Interviewer: The target is a bacterial Lrp/AsnC family transcriptional regulator.

Target sequence: MAISAYIFVECIQGKALEVNRKLAQIEGVKQSHVVTGPIDVIAFVDAADINLLGKFVVEKIQSIGGVLRTSTNIVTQ

Starting antibody Fv, each chain numbered sequentially: VH: EVQLVESGGGLVKPGGSLKLSCAASGFTFSKYFMSWVRQTPEKRLEWVAMIFADGDETYYPDSVKGRFTISRDNAKNTLYLQMSSLRSEDTAMYYCAREDAAEGLDYWGQGTLVTVSA VL: DIQMTQSPASQSASLGESVTITCLASQTIYKALAWYQQKPGKSPQLLIYAASKLADGVPSRFSGSGSGTKFSFKISSLQAEDFVSYYCQQDLFTEKTFGGGTKLEIK

Modelled complex:
């Protein structure tokens, strides 16, 4: 069963644009935007299942230089 | 397989110019940031230029800013480094390197040698 | 501008021993640190990214640790092919800053 999620990304000050541009390299990231507020980037992602979401999307996002923290918000409806 | 092949190095006099090329294959070139990194005769590694995947932003350290220009042609899968006002301290092996979002500089070419000497 | 201080500059060791190489950053780079191996006459090859994650195909005898300003790279059970040069590199900003390198020599 396919899973969609919104990944909320906190970035080091001044790095949100670069992080957002690097997100386009990651398979499974369908779109992402730099946003205002306490979260710097929001990415919409797909994966075939929860295990693949964690291993091949979330972990890759967390490895991008300039990413401080991520929050995974799985779509339920 | 990922391949990066640099060319265009050679011997040049101080004040001269040289243009390096890097032919990329085995991956979707237009998705990746690219960098040039040089290694001096003393074996120090020094980053000298970076370009975004679509070519719209470029970055340089102060040591080469205004003298070096990185560019890319995504239709030809080729990265370039235009060097001008060359100095003896620019003598180095110049590497083309791919920047992966997660892993950083994950693939490097074999380099092309630039020697700046009177 | 982030400076990377790598130590030691050279080290001798015997086959089967373990060695540790250290990099210090002049300001926090969080976990944005990579380690490279360079064999003579070859370009650098990525071993470790994000301070502790092994690149594909890298043997498990290589490991990295640390965060903030202090980072360590360890080779357990040294093999003959490991007596080459190693570099750290900060990957936090568009500026890529390398350590000065460590040449590992067989005793």

Designer: All structures and binding effects here come from computation, not measurement.

Interviewer: What happens with VH phenylalanine 52 to proline, in CDR-H2?

Designer: Predicted binding is essentially unchanged. The phenylalanine rests against target Arg21, which proline only grazes, and VH Asp56 loses its salt bridge to that arginine. Those contacts seem dispensable, but the starting design remains the template.

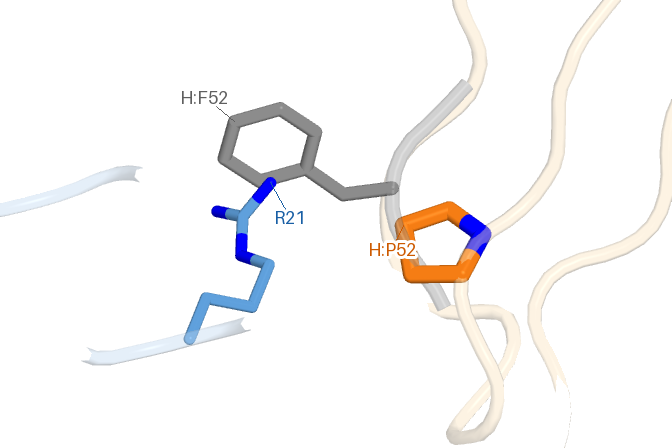
VH phenylalanine 52 to proline beside target Arg21, with the old side chain gray, the new orange and target residues blue. In every panel, a dashed line is a polar contact in that particular model; the text counts only contacts that most of the models share.

Interviewer: And VH glycine 55 to glutamate, VH alanine 101 to glycine and VL threonine 94 to serine?

Designer: That candidate is predicted to bind far worse. VH Ala101, in CDR-H3, nestles against target Lys22, Gln25 and Ile64 and hydrogen-bonds to Gln25 through its backbone. Glycine gives up most of this, plausibly outweighing new hydrogen bonds from VL Ser94 to target Glu18. VH Glu55 finds no lasting partner.

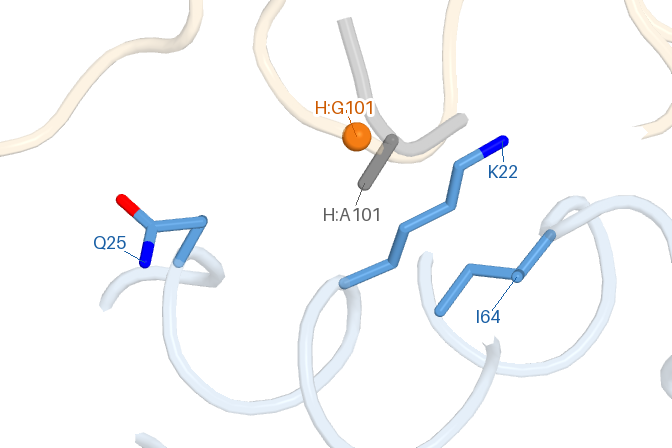
VH alanine 101 to glycine, with target Lys22, Gln25 and Ile64.

Interviewer: What about VH aspartate 54 to glutamine, aspartate 100 to tyrosine and alanine 101 to asparagine?

Designer: It is expected to be a much weaker binder. No reliable pose emerges, so new contacts are unknown. Both aspartates only skimmed the target, making crowding at VH 101 a possible, unproven cause.

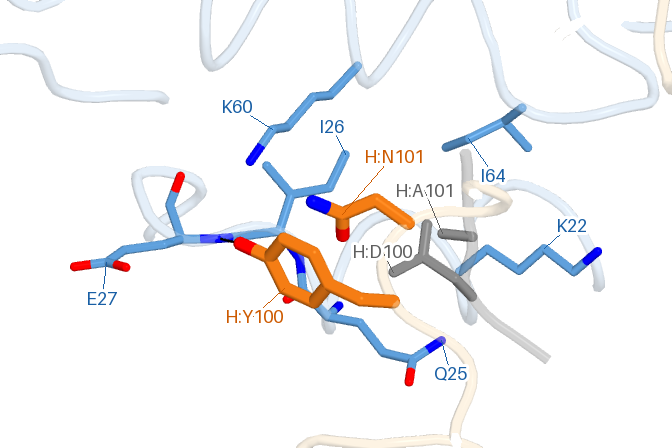
VH aspartate 100 to tyrosine and alanine 101 to asparagine, near target Lys22, Gln25 and Lys60.

Interviewer: VH tyrosine 32 to tryptophan, in CDR-H1?

Designer: It is predicted to bind about equally well. Either ring just brushes target Gln25. Elsewhere, VH Glu99 loses a salt bridge to target Lys22 while VH Asp100 gains one to target Lys60. The template stays.

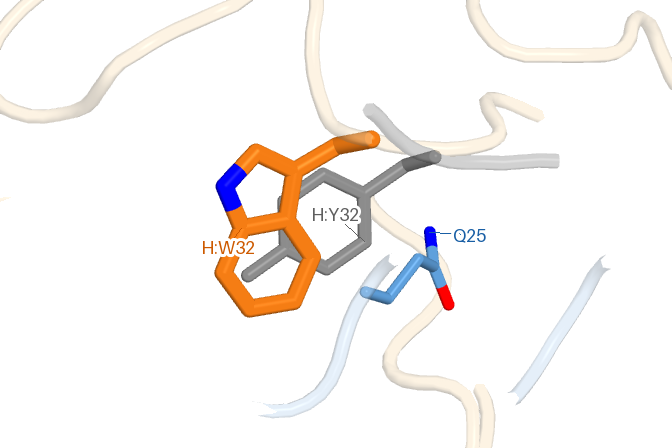
VH tyrosine 32 to tryptophan beside target Gln25.

Interviewer: How about VH aspartate 56 to serine, VH glutamate 99 to leucine and VL tyrosine 30 to proline?

Designer: Together they are predicted to weaken binding sharply, and the pose becomes uncertain. They remove the acids paired with target Arg21 and Lys22, plus the CDR-L1 ring covering target Ile12 and Leu68. I cannot separate those losses.

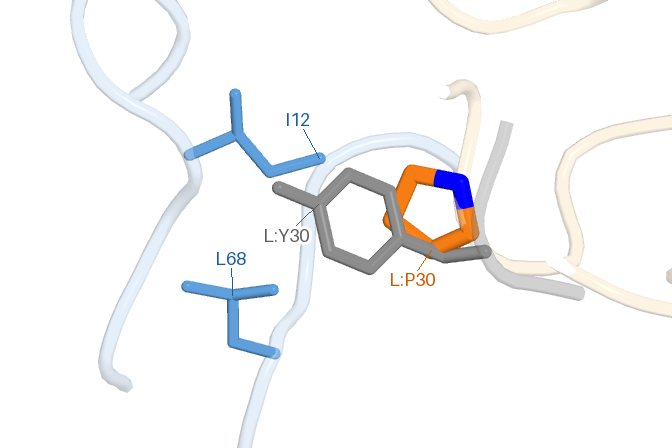
VL tyrosine 30 to proline, with target Ile12 and Leu68.

Interviewer: What does VH lysine 31 to arginine do?

Designer: Predicted binding hardly moves. The CDR-H1 lysine lies against target Gln25 and hydrogen-bonds to its backbone, whereas arginine loosely skirts target Ala24 through Glu27. That bond appears unnecessary, and the template stands.

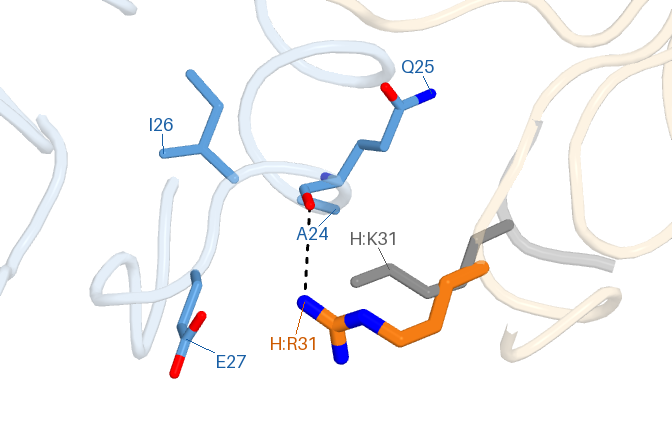
VH lysine 31 to arginine alongside target Ala24 through Glu27.

Interviewer: And VH phenylalanine 52 to tyrosine with VL threonine 94 to isoleucine?

Designer: The pair is predicted to strengthen binding and becomes the template. Tyrosine keeps the ring against target Arg21, while the larger isoleucine, in CDR-L3, settles on target Glu18, which threonine scarcely reached. Nearby, VL Leu92 gains packing and a backbone hydrogen bond with target Lys15. Either substitution could be responsible.

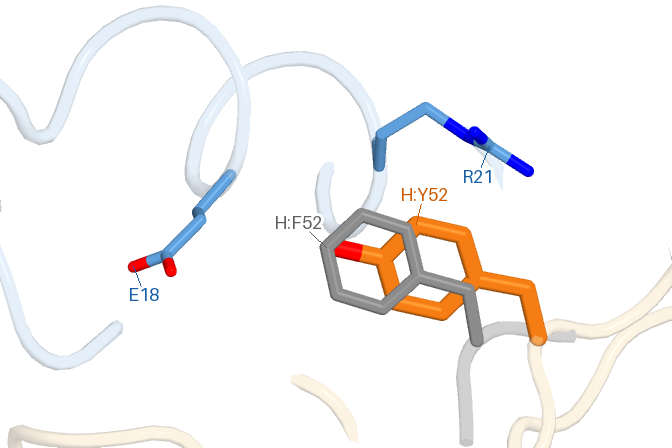
VH phenylalanine 52 to tyrosine, with target Glu18 and Arg21.

Interviewer: What about VH phenylalanine 33 to aspartate, in CDR-H1?

Designer: This candidate is expected to be a stronger binder, so it is carried forward. The ring leaned on target Arg21 and Lys22; aspartate instead forms a salt bridge with Arg21 and a hydrogen bond with target Gln25. VH Asp54 and Asp56 lose their bridges to that arginine, suggesting that an acid's placement matters greatly on this polar helix.

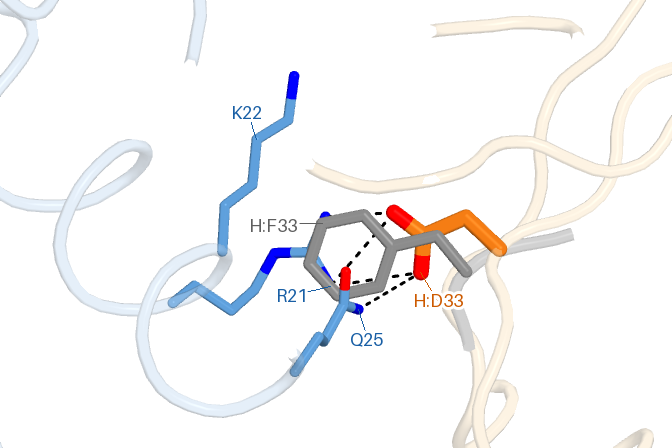
VH phenylalanine 33 to aspartate, with target Arg21, Lys22 and Gln25.

Interviewer: VL tyrosine 49 to glycine, leucine 92 to isoleucine and phenylalanine 93 to isoleucine?

Designer: That combination is predicted to bind worse. Glycine abandons the framework tyrosine's contact with target Ser63. Both CDR-L3 isoleucines cover target Lys15 less well, although VL 92 keeps its backbone hydrogen bond. Lost packing is the likely cost.

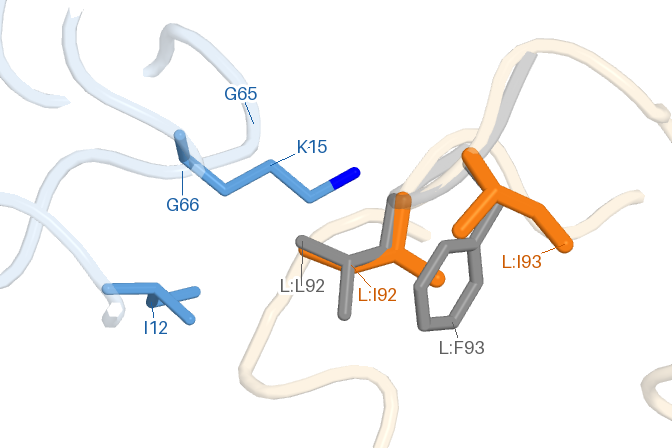
VL leucine 92 and phenylalanine 93, each to isoleucine, near target Ile12, Lys15 and Gly65.

Interviewer: How do VH glutamate 99 to glutamine, VH alanine 102 to phenylalanine and VL alanine 50 to isoleucine fare?

Designer: Predicted binding is far weaker, with no dependable pose. The alanines, in CDR-H3 and CDR-L2, sit against target Lys60 and Ser63 respectively, so bulkier groups may not fit. Glutamine also removes the charge that paired with target Lys22.

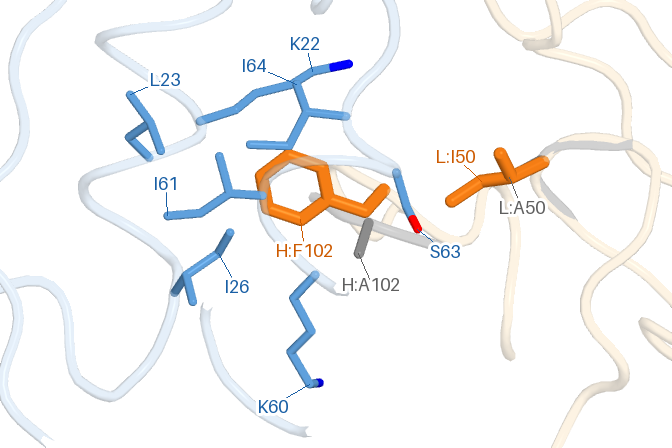
VH alanine 102 to phenylalanine and VL alanine 50 to isoleucine, overlaid on the template's pose near target Lys60, Ser63 and Ile64.

Interviewer: And VH alanine 53 to glutamine, VH aspartate 54 to glutamate and VL phenylalanine 93 to glutamate?

Designer: These are predicted to strengthen binding, and all enter the template. In CDR-H2, glutamine reaches far enough to lie against target Gln25 and hydrogen-bond with it, where alanine hardly made contact. VL Glu93 replaces ring packing on target Lys15 with a salt bridge. VH 54 stays unengaged, so the other two probably contribute more.

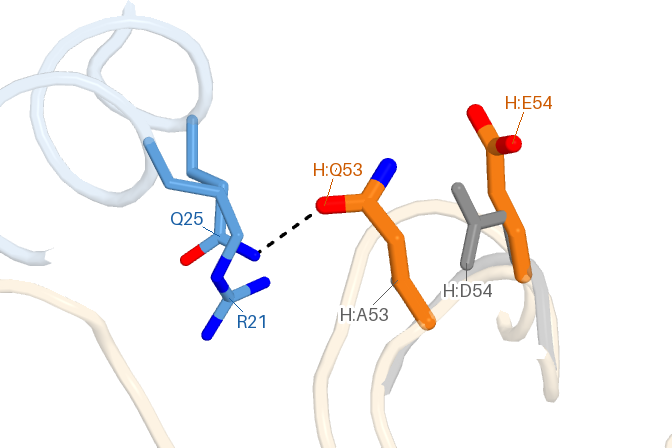
VH alanine 53 to glutamine and aspartate 54 to glutamate, with target Arg21 and Gln25.

Interviewer: What about VH alanine 101 to glutamine alone?

Designer: It is expected to be a weaker binder. Alanine now rests on target Lys22; glutamine additionally reaches target Gln25, Ile26 and Lys60, hydrogen-bonding to the last. However, the template's hydrogen bond from VH Tyr52 to target Glu18 disappears. The larger side chain may nudge the antibody out of position.

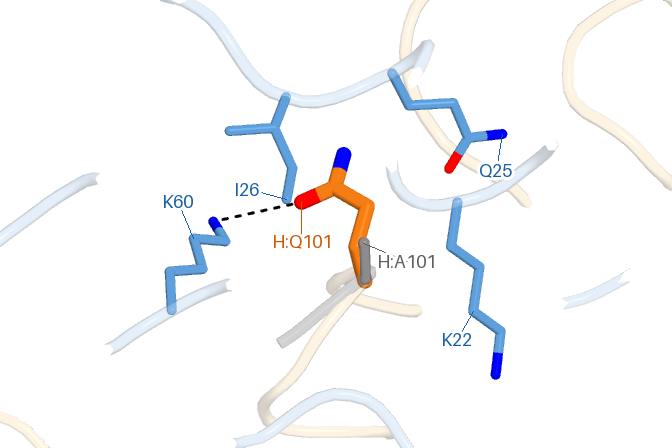
VH alanine 101 to glutamine among target Lys22, Gln25, Ile26 and Lys60.

Interviewer: VL tyrosine 30 to arginine?

Designer: That is predicted to weaken binding. Arginine still contacts target Ile12 and Leu68 and adds a hydrogen bond to the Leu68 backbone, while VH Gln53 loses packing on target Gln25. The contacts don't fully explain it, but an aromatic ring may suit this hydrophobic patch better than a flexible, charged chain.

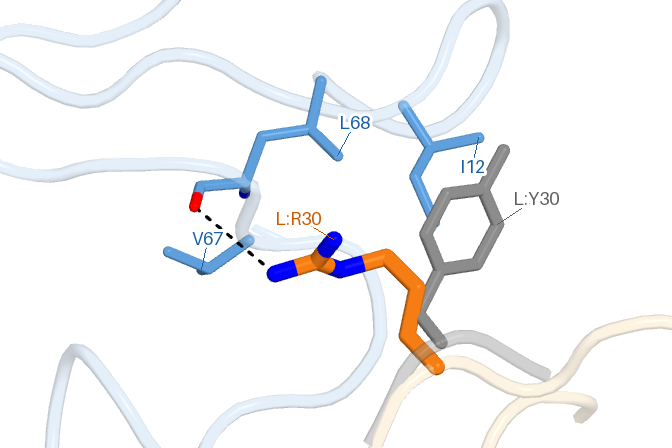
VL tyrosine 30 to arginine, with target Ile12, Val67 and Leu68.

Interviewer: And VH aspartate 33 to serine?

Designer: The candidate is predicted to bind worse. Serine loses the salt bridge to target Arg21 and the hydrogen bond to target Gln25. VH Asp56 and Glu57 take up Arg21, and an unfavorable approach to target Glu18 is relieved, but apparently neither compensates.

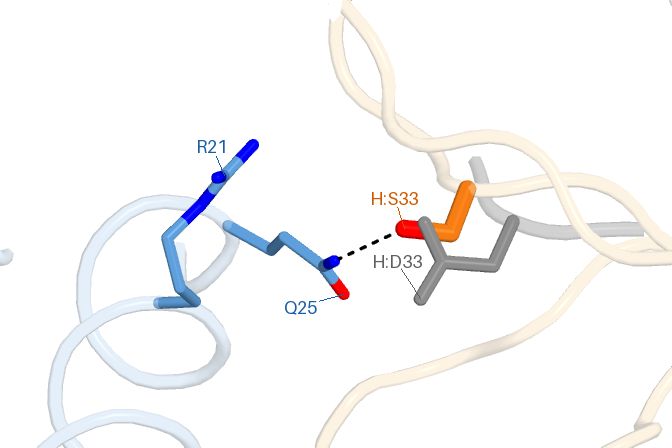
VH aspartate 33 to serine, with target Arg21 and Gln25.

Interviewer: What about VH alanine 101 to glycine, VL tyrosine 30 to leucine and VL tyrosine 49 to proline?

Designer: A much weaker binder is expected. Leucine still covers target Ile12 and Leu68, but glycine loosens the contact with target Lys22 and proline leaves target Ser63. This echoes earlier candidates lacking VH Ala101 or VL Tyr49, without isolating either.

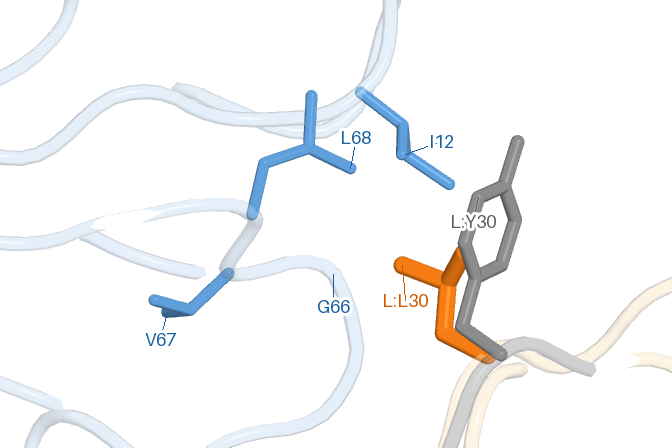
VL tyrosine 30 to leucine, with target Ile12, Gly66 and Leu68.

Interviewer: And VH lysine 31 to arginine, VH alanine 102 to glycine and VL lysine 53 to glutamate?

Designer: They are predicted to weaken binding. VL Lys53, in CDR-L2, hydrogen-bonds to target Ser63 and the backbone of target Glu59; glutamate loses those bonds and puts negative charge near Glu59. Glycine also slackens packing on target Lys60. The arginine, neutral earlier, is a less likely cause.

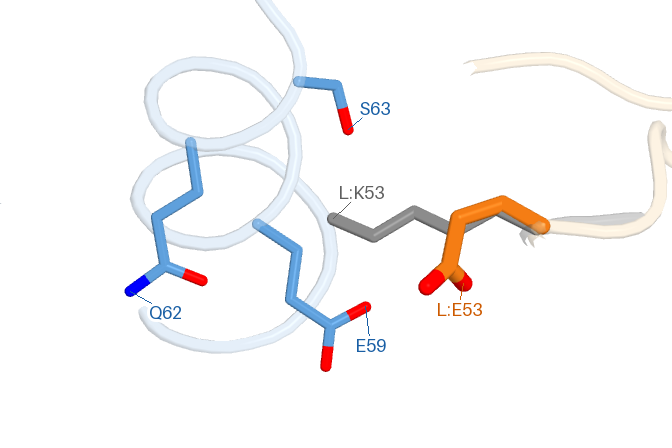
VL lysine 53 to glutamate, with target Glu59, Gln62 and Ser63.

Interviewer: Which design comes out best overall?

Designer: The template carrying VH Asp33, Tyr52, Gln53 and Glu54 with VL Glu93 and Ile94. It is predicted to bind far better than the starting design, with a confidently modelled interface.

Final sequence: VH: EVQLVESGGGLVKPGGSLKLSCAASGFTFSKYDMSWVRQTPEKRLEWVAMIYQEGDETYYPDSVKGRFTISRDNAKNTLYLQMSSLRSEDTAMYYCAREDAAEGLDYWGQGTLVTVSA VL: DIQMTQSPASQSASLGESVTITCLASQTIYKALAWYQQKPGKSPQLLIYAASKLADGVPSRFSGSGSGTKFSFKISSLQAEDFVSYYCQQDLEIEKTFGGGTKLEIK

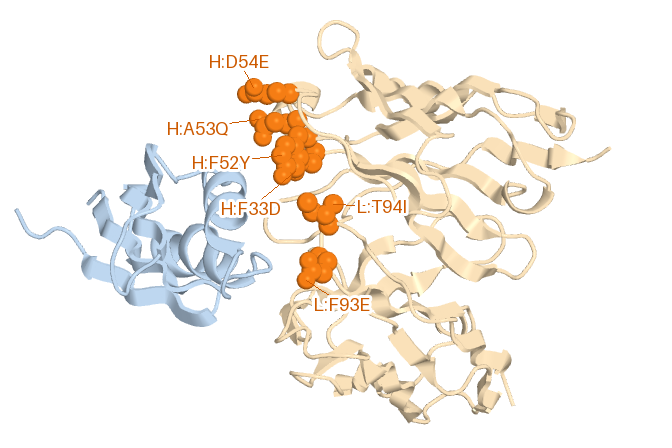
The final complex, target pale blue and antibody pale orange, with side chains that differ from the start as orange spheres.

Interviewer: What does this target want from a binder?

Designer: The predictions favor well-placed polar partners along the target helix from Lys15 to Gln25. The best-supported is aspartate at VH 33, engaging target Arg21 and Gln25. Tyrosine at VH 52 and isoleucine at VL 94 near target Glu18, glutamine at VH 53 for target Gln25, and glutamate at VL 93 for target Lys15 are favored too, though only in combinations.

They also favor keeping alanine at VH 101 and tyrosine at VL 30, over target Ile12 and Leu68. Less directly, they support alanines at VH 102 and VL 50, with VL Tyr49 and Lys53, along the target helix bearing Lys60 and Ser63. Avoid enlarging those alanines, trimming contacting side chains to glycine, or placing an acid beside target Glu59. Extra contacts alone do not ensure better predicted binding.